Designing an antibody Fv against an archaeal PRC-barrel domain protein

This site posed a mixed chemical problem. Much of it was polar loop, with carboxylates, amides and exposed backbone that a binder would have to compensate for any water it displaced, while the neighbouring strands offered tryptophan, proline and isoleucine as nonpolar surfaces. All structures and binding effects described here were predicted by computer, and none was measured in a laboratory.

Target sequence: MKIFAEELRNKEIYSSDGLKLGIIDNLVVDTKTGKVLHILVWPAETVDMTRFRVDSQQRIVLPFNKIKSIKDVVIMAPLSE

Starting Fv: VH: EVQLQESGPSLVKPSQTLSLTCSVTGDPVTSYSWSWIRKFPGNKLEYMGYINNSGKTYYHPSLKSRISITRDTSKNQYYLQLNSVTTEDTATYYCASLRGSVWGAGTTVTVSS VL: DIVLTQSPATLSVTPGDSVSLSCRASQSVDKPLHWYQQKSHESPRLLIKYANILESGIPSRFSGSGSGTDFTLSINSVETEDFGMYFCQQLNQNPSTFGGGTKLEIK

Predicted complex (target, then binder):
């Protein structure tokens, strides 16, 4: 599946069990391989920040390879924590 | 549709302890990080501190010696305690979610002899 | 502490005018900058989160822009229900701080 990176921005993102994670702000790309490594997400009010990797701008850092589906919202496969 | 409601005294004497309750309905109090914010006469807002999902707290440095924020999961409430109040603590006190999407109606507290 | 300076302090307009409210930070706050409306005898209402994201249920005539130190709240075609106080808040660094507010009033 191909999608423009800008189309992901501001989409809501959920875990597969239905928990709202937040709103996608940006992507992290490895410039040597061209792979997208991470999704940077502004956290939802219900997110416990201590359960996630957090960047210097208070965004949660999620693995791009755990995306399960992309439609009106983004669904993540189960995360280990 | 989480809702917040402050309760507590409207008048507190100087040197006493101000104690406020925020009642949370619609979701468990453990589902959010919660803050206390106050608005002084003249419309100045001050962020007082928060309690996060796990129960850990952050307090504004200027209040750290006299503020306490706690919660009770069985009552679905969280609390503000402010010790040794002065007239400078006269304000409207709000409970709110940490990221600001939900606020209580506010409760006005006057500190006066 | 990061100081947020809002200007103007008061803005008098006629319904239908478009307006811009300024929030300037004493140091960079990046994007965690929120905008609130507070009408008389009401609690604050979140309008814009993270500088430019419209909160659900807020009319599209509200928008936010800026990053770093200079932020703007814009209201396209002010309606009578929009009069009141507007505050910015930074959440980039503890302690979180608010601006002094801008009063939007009818001319």
């Amino acid at each position: 599946m191909k999608i423009f990176a800008e189309e992901l921005r501001n989409k809501e993102i959920y875990s597969s069990d239905g928990l709202k994670l937040g709103i996608i702000d940006n992507l992290v790309v490895d410039t040597k391989t061209g792979k997208v490594l991470h999704i940077l997400v502004w956290p939802a009010e219900t997110v416990d920040m201590t359960r996630f990797r957090v960047d210097s701008q208070q965004r949660i850092v999620l693995p791009f390879n755990k995306i399960k589906s992309i439609k009106d919202v983004v669904i993540m496969a189960p995360l280990s924590e | 549709e989480v809702q917040l409601q402050e309760s507590g005294p409207s008048l507190v004497k100087p040197s006493q302890t101000l104690s406020l309750t925020c009642s949370v309905t619609g979701d468990p109090v453990t589902s959010y990080s919660w803050s206390w914010i106050r608005k002084f006469p003249g419309n100045k807002l001050e962020y007082m501190g928060y309690i996060n999902n796990s129960g850990k707290t952050y307090y504004h440095p200027s209040l750290k010696s006299r503020i306490s924020i706690t919660r009770d999961t069985s009552k679905n409430q969280y609390y503000l305690q402010l010790n040794s109040v002065t007239t400078e603590d006269t304000a409207t006190y709000y409970c709110a979610s940490l990221r600001g999407s939900v606020w209580g109606a506010g409760t006005t507290v006057t500190v006066s002899s | 502490d990061i100081v947020l300076t809002q200007s103007p302090a008061t803005l008098s307009v006629t319904p239908g005018d478009s307006v811009s409210l300024s929030c300037r930070a004493s140091q960079s706050v990046d994007k965690p900058l929120h905008w609130y409306q507070q009408k008389s005898h009401e609690s604050p209402r979140l309008l814009i989160k993270y500088a430019n994201i419209l909160e659900s249920g807020i009319p599209s005539r509200f928008s936010g822009s800026g990053s770093g130190t200079d932020f703007t709240l814009s209201i396209n075609s002010v309606e009578t229900e929009d009069f009141g106080m507007y505050f910015c808040q930074q959440l980039n660094q503890n302690p979180s701080t608010f601006g002094g507010g801008t009063k939007l009033e009818i001319k």

H: and L: mark the antibody's heavy and light chains, and residues without a prefix belong to the target. Numbering runs sequentially along each chain and follows no antibody scheme.

In the starting model, CDR-H3 surrounded E45 with hydrogen bonds from H:S97, H:R99, H:G100 and H:S101. The light chain covered W42 with L:K31, L:P32 and L:Y50, and L:K31 also formed a salt bridge with D25. Each design was made from, and compared with, the best one so far, called the baseline.

The first design, H:G100R in CDR-H3, sent computed binding sharply down. The glycine had hydrogen-bonded to E45 through its backbone, whereas the arginine variant could not be placed reliably on the target. Arginine beside glutamate sounds attractive, but this loop may have needed the small size or backbone freedom of glycine.

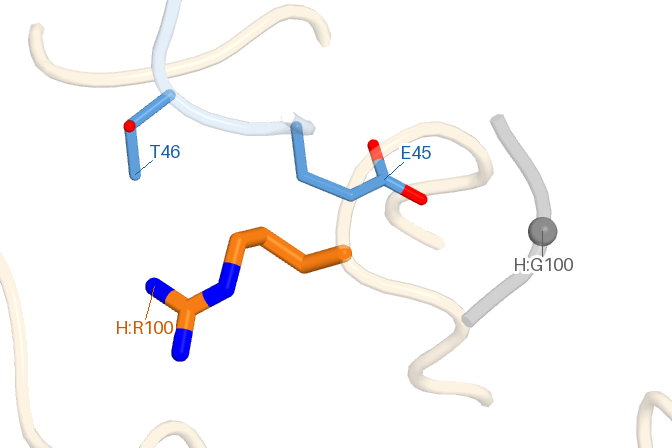
H:G100R near E45 and T46, with the variant laid onto the earlier pose, the old side chain in gray, the new one in orange and target residues in blue. In every panel, a dashed line is a polar contact in that particular model; the text counts only contacts that most of the models share.

With L:P32S and L:K49M together, computed binding went down. The CDR-L1 proline had rested against W42, and the framework lysine had only grazed I23. The new pose was uncertain. Losing a rigid, nonpolar ring beside tryptophan was a plausible cost, though either substitution could have been responsible.

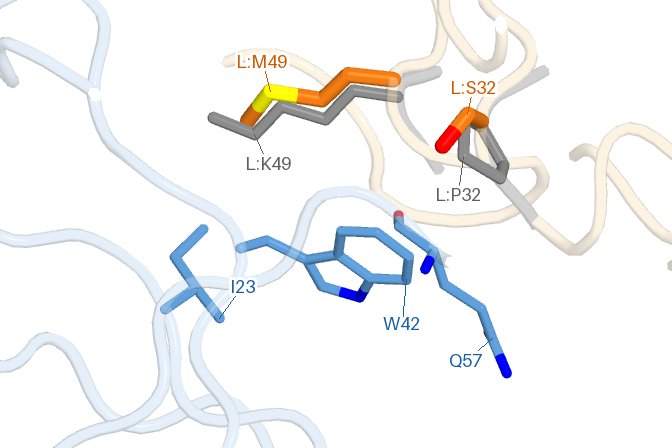
L:P32S and L:K49M with I23, W42 and Q57.

Pairing L:V29I with L:Y50W raised computed binding, and this design became the baseline. Position 29 in CDR-L1 made no consistent target contact as either residue. In CDR-L2, the tyrosine had lain against W42, and the tryptophan reached both W42 and P43. H:R99 also gained a hydrogen bond to the V47 backbone. The broader ring probably suited this nonpolar patch, but it was never tested apart from the isoleucine.

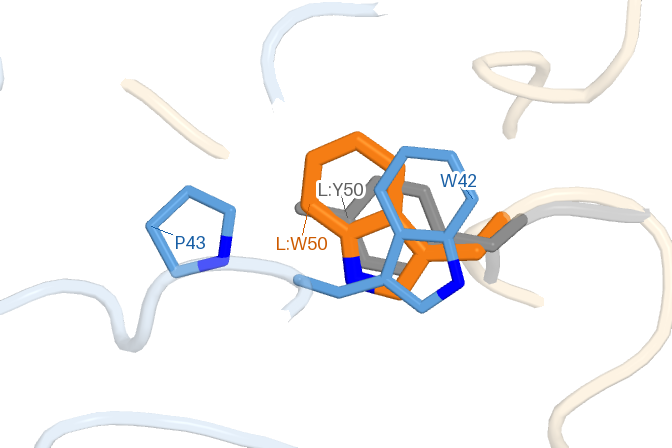
L:Y50W with W42 and P43.

Computed binding fell steeply on combining H:Y32K and H:S97G. The CDR-H1 tyrosine had covered E45 and T46, and the CDR-H3 serine had hydrogen-bonded to E45. No dependable pose emerged. Removing both a ring and a hydroxyl presumably left the glutamate less well held, despite the added positive charge.

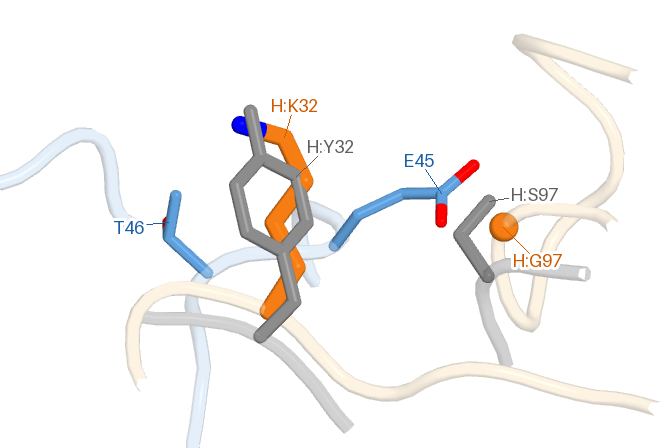
H:Y32K and H:S97G with E45 and T46.

H:N52G with H:G100S brought a large drop in computed binding. The CDR-H2 asparagine had made only glancing contact with D48 and T50, while the glycine had supplied its backbone bond to E45. The variant's placement was unresolved. The result fitted the idea that even a small side chain was unwelcome at H:100, although the new glycine in CDR-H2 might also have contributed.

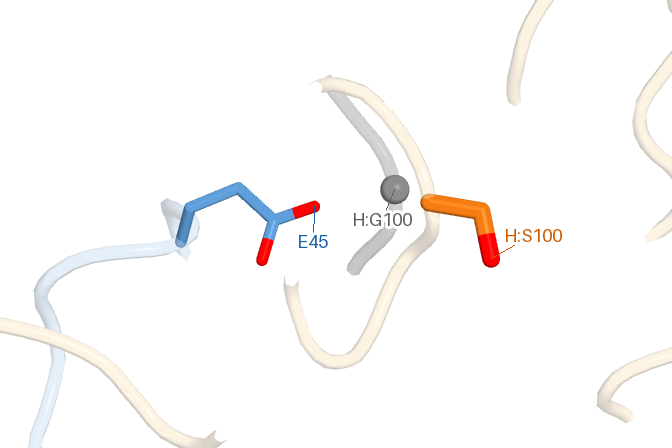
H:G100S beside E45.

H:L98R, in CDR-H3, left computed binding essentially unchanged. Leucine had brushed E45, and arginine brushed E45 and M49 without forming a salt bridge, while H:R99 lost its bond to V47. Positive charge merely near the glutamate seemed to offer little, and the baseline kept leucine.

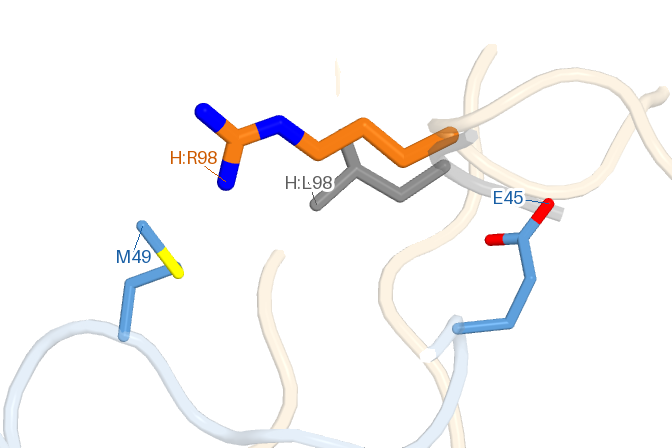
H:L98R with E45 and M49.

Next door, H:R99L lowered computed binding. The arginine had lain along P43, A44, E45 and M49, and hydrogen-bonded to the backbones of A44, E45 and V47. The leucine variant's pose was doubtful. A hydrocarbon side chain cannot donate hydrogen bonds to backbone carbonyls, which probably explained the loss.

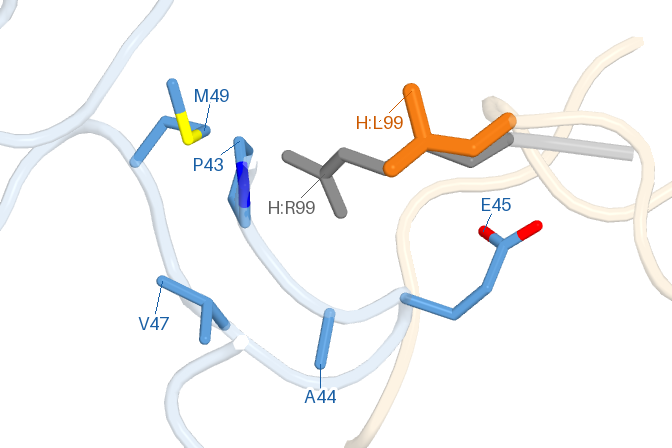
H:R99L with P43, A44, E45, V47 and M49.

Computed binding went up with H:S31K and L:N92F, and both were carried into the baseline. In CDR-H1, serine had scarcely reached T46, whereas lysine settled against it. In CDR-L3, phenylalanine preserved the backbone hydrogen bond that asparagine had made to Q58 and added contact with Q57. Both larger side chains apparently covered more of the target's loops, though their shares of the gain could not be separated.

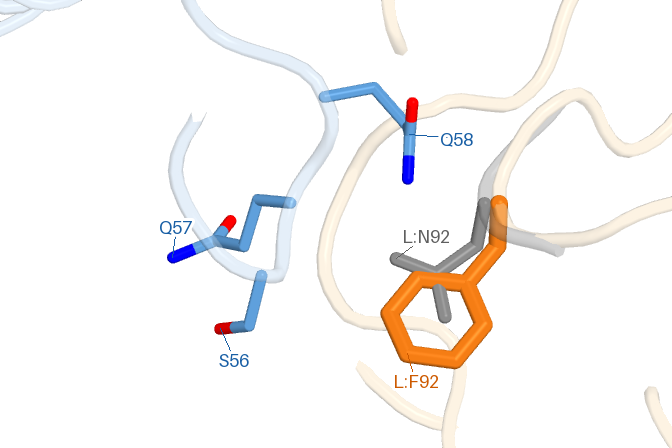
L:N92F with S56, Q57 and Q58.

The combination of H:S101K and L:I53S drove computed binding far down. The CDR-H3 serine had held E45 through both hydroxyl and backbone, and the CDR-L2 isoleucine had made a hydrophobic contact with I23. The variant had no trustworthy pose. Lysine may have been too long to replace the hydroxyl, and serine too small and polar to cover I23.

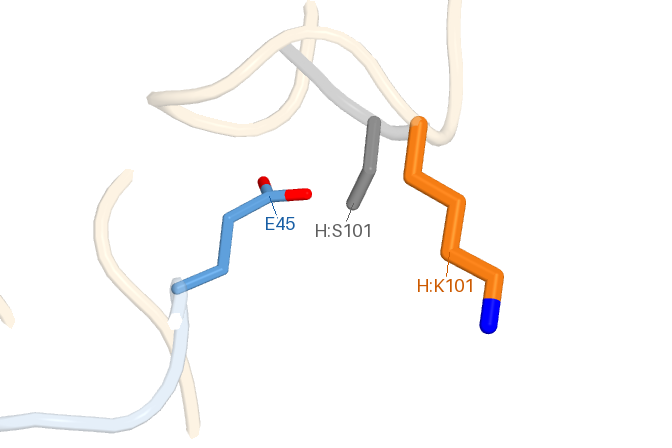
H:S101K beside E45.

For L:D30E with L:K49Y, computed binding dropped substantially. The CDR-L1 aspartate had touched and hydrogen-bonded to Q57, while the lysine had been marginal to I23. Both replacements were bulkier, so crowding was possible, but the pose was too uncertain to show it.

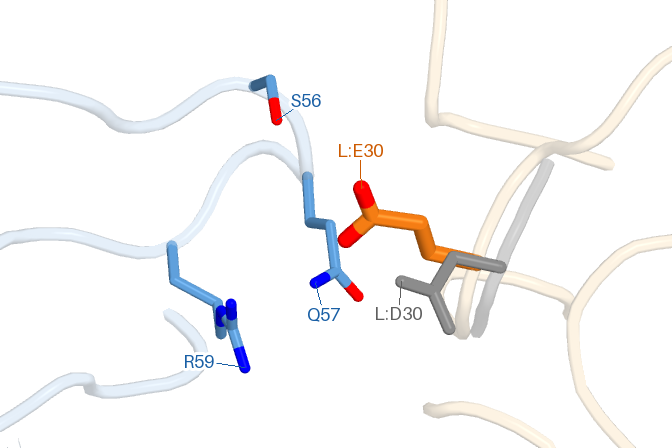
L:D30E near S56, Q57 and R59, with the variant laid onto the earlier pose.

L:D30G alone sent computed binding sharply up and gave a new baseline. The aspartate's hydrogen bond to Q57 disappeared, and glycine hardly touched that residue. However, the flanking L:I29 and L:K31 both gained backbone hydrogen bonds to Q57. Removing the side chain apparently let the glutamine meet the main chain of CDR-L1. A side chain can make a respectable contact and still obstruct a better arrangement.

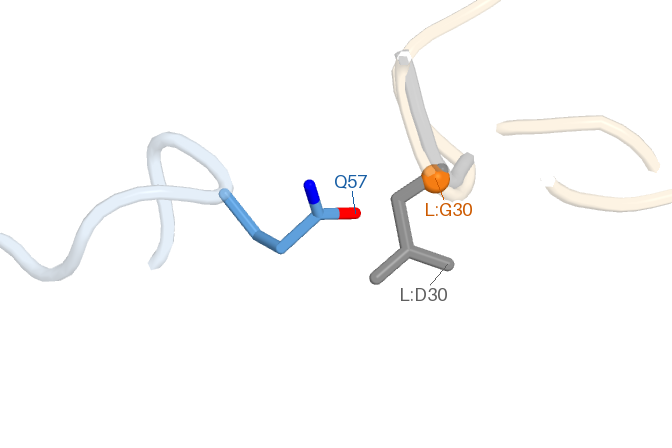
L:D30G beside Q57.

Computed binding declined with H:S54R and L:L91Q. In CDR-H2, serine had only skimmed D48. Arginine pressed against it and formed a salt bridge, but also approached the positively charged R51. In CDR-L3, glutamine stayed as marginal to Q58 as leucine had been. Meanwhile H:R99 lost its contact with P43 and its bonds to the A44 and E45 backbones. Those losses, perhaps with repulsion from R51, seemed to outweigh the new ion pair.

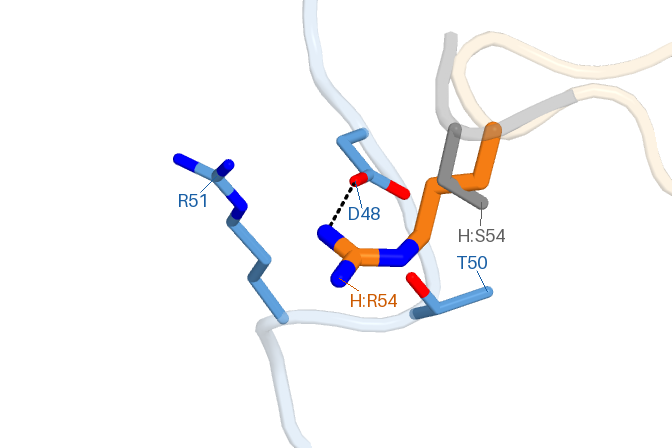
H:S54R with D48, T50 and R51.

Introducing H:S101Y and L:P32T cut computed binding heavily. Tyrosine kept the backbone bond and close contact with E45, but lost the bond made by the serine hydroxyl. Although H:S97 now lay against E45, H:R99 no longer did, and H:G100 lost its bond to it. Threonine retained the proline's contact with W42 but not with Q57, and the L:I29 bond to Q57 vanished too. Both polar networks had frayed, so neither substitution could be singled out.

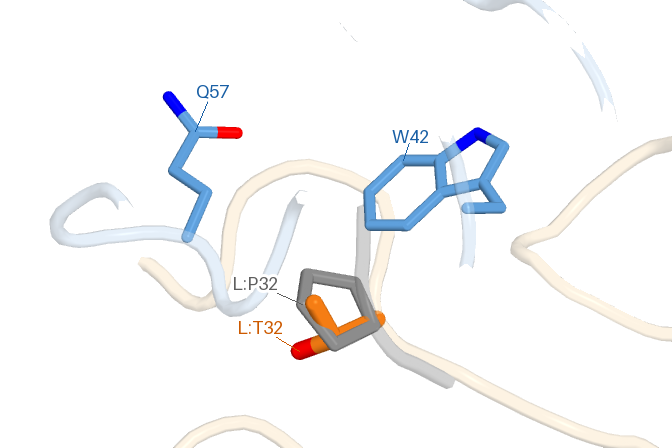
L:P32T with W42 and Q57.

L:G30T together with the reversion L:F92N pushed computed binding a long way down. Unlike glycine, threonine leaned on Q57 and hydrogen-bonded to it, much as aspartate had. The backbone bonds from L:I29 and L:K31 to Q57 were lost, along with the L:P32 contact. Asparagine only skirted S56, Q57 and Q58, without the backbone bond to Q58 that phenylalanine had made. This was consistent with a side chain at L:30 getting in the way, though the reversion may have added to the fall.

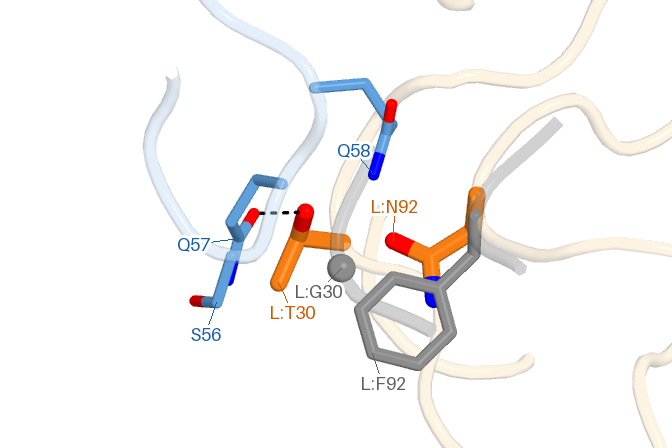
L:G30T and L:F92N with S56, Q57 and Q58.

A large fall in computed binding followed H:Y32E and H:R99K, and the complex could not be modelled with confidence. Glutamate removed the ring that had covered E45 and T46, and put negative charge near an acidic loop. Lysine kept the arginine's charge but lacked its broad guanidinium group, which can bridge several backbone carbonyls. Either could have accounted for the result.

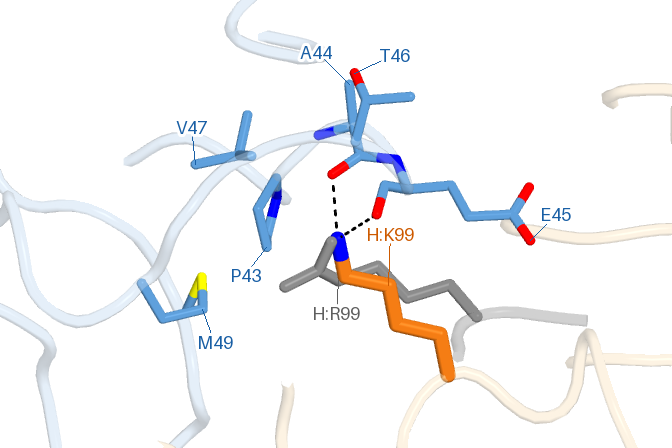
H:R99K with P43, A44, E45, T46, V47 and M49.

With H:S54I and L:L91S, computed binding went down steeply. Isoleucine grazed D48 and T50 where serine had grazed D48, and L:91 remained at the fringe of Q58. Elsewhere, H:N53 lost a hydrogen bond to the T46 backbone and H:R99 lost one to the E45 backbone, although L:K31 was no longer close to the like charge of R9. The substituted residues' own contacts did not explain the drop, which suggested an indirect effect on loop positioning.

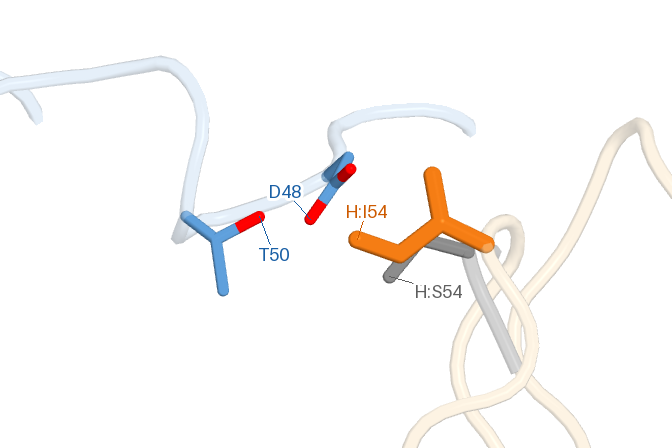
H:S54I with D48 and T50.

The best design overall was the baseline carrying H:S31K, L:V29I, L:D30G, L:Y50W and L:N92F. Its computed binding was far above that of the starting Fv, and its interface was predicted with confidence.

Final Fv: VH: EVQLQESGPSLVKPSQTLSLTCSVTGDPVTKYSWSWIRKFPGNKLEYMGYINNSGKTYYHPSLKSRISITRDTSKNQYYLQLNSVTTEDTATYYCASLRGSVWGAGTTVTVSS VL: DIVLTQSPATLSVTPGDSVSLSCRASQSIGKPLHWYQQKSHESPRLLIKWANILESGIPSRFSGSGSGTDFTLSINSVETEDFGMYFCQQLFQNPSTFGGGTKLEIK

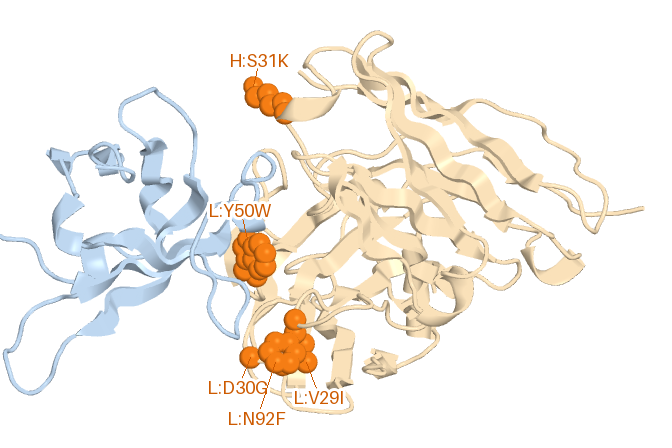
The whole final complex, with the target in pale blue, the binder in pale orange and side chains that differ from the start as orange spheres.

Taken together, the predictions favored close-fitting hydrogen bonds around E45. That meant small hydroxyls at H:S97 and H:S101, glycine at H:100, a ring at H:Y32, and arginine at H:99 to engage the target's backbone. H:K31 and H:N53 extended the interface over T46 and D48. On the strands, the preferred design used nonpolar side chains, with L:W50 on W42 and P43, L:P32 on W42 and L:I53 on I23, beside the salt bridge from L:K31 to D25. At Q57 and Q58, the models favored bonds from the antibody's backbone, with glycine at L:30 and phenylalanine at L:92. Only the preferences at H:99, H:100 and L:30 were isolated by single substitutions.

The predictions argued against crowding the small CDR-H3 residues, restoring a side chain at L:30, or changing H:S54 and L:L91 together just because they looked peripheral. They also gave no support to adding positive charge simply because the target loop was acidic, since even a new salt bridge came with lower computed binding when existing backbone hydrogen bonds were lost.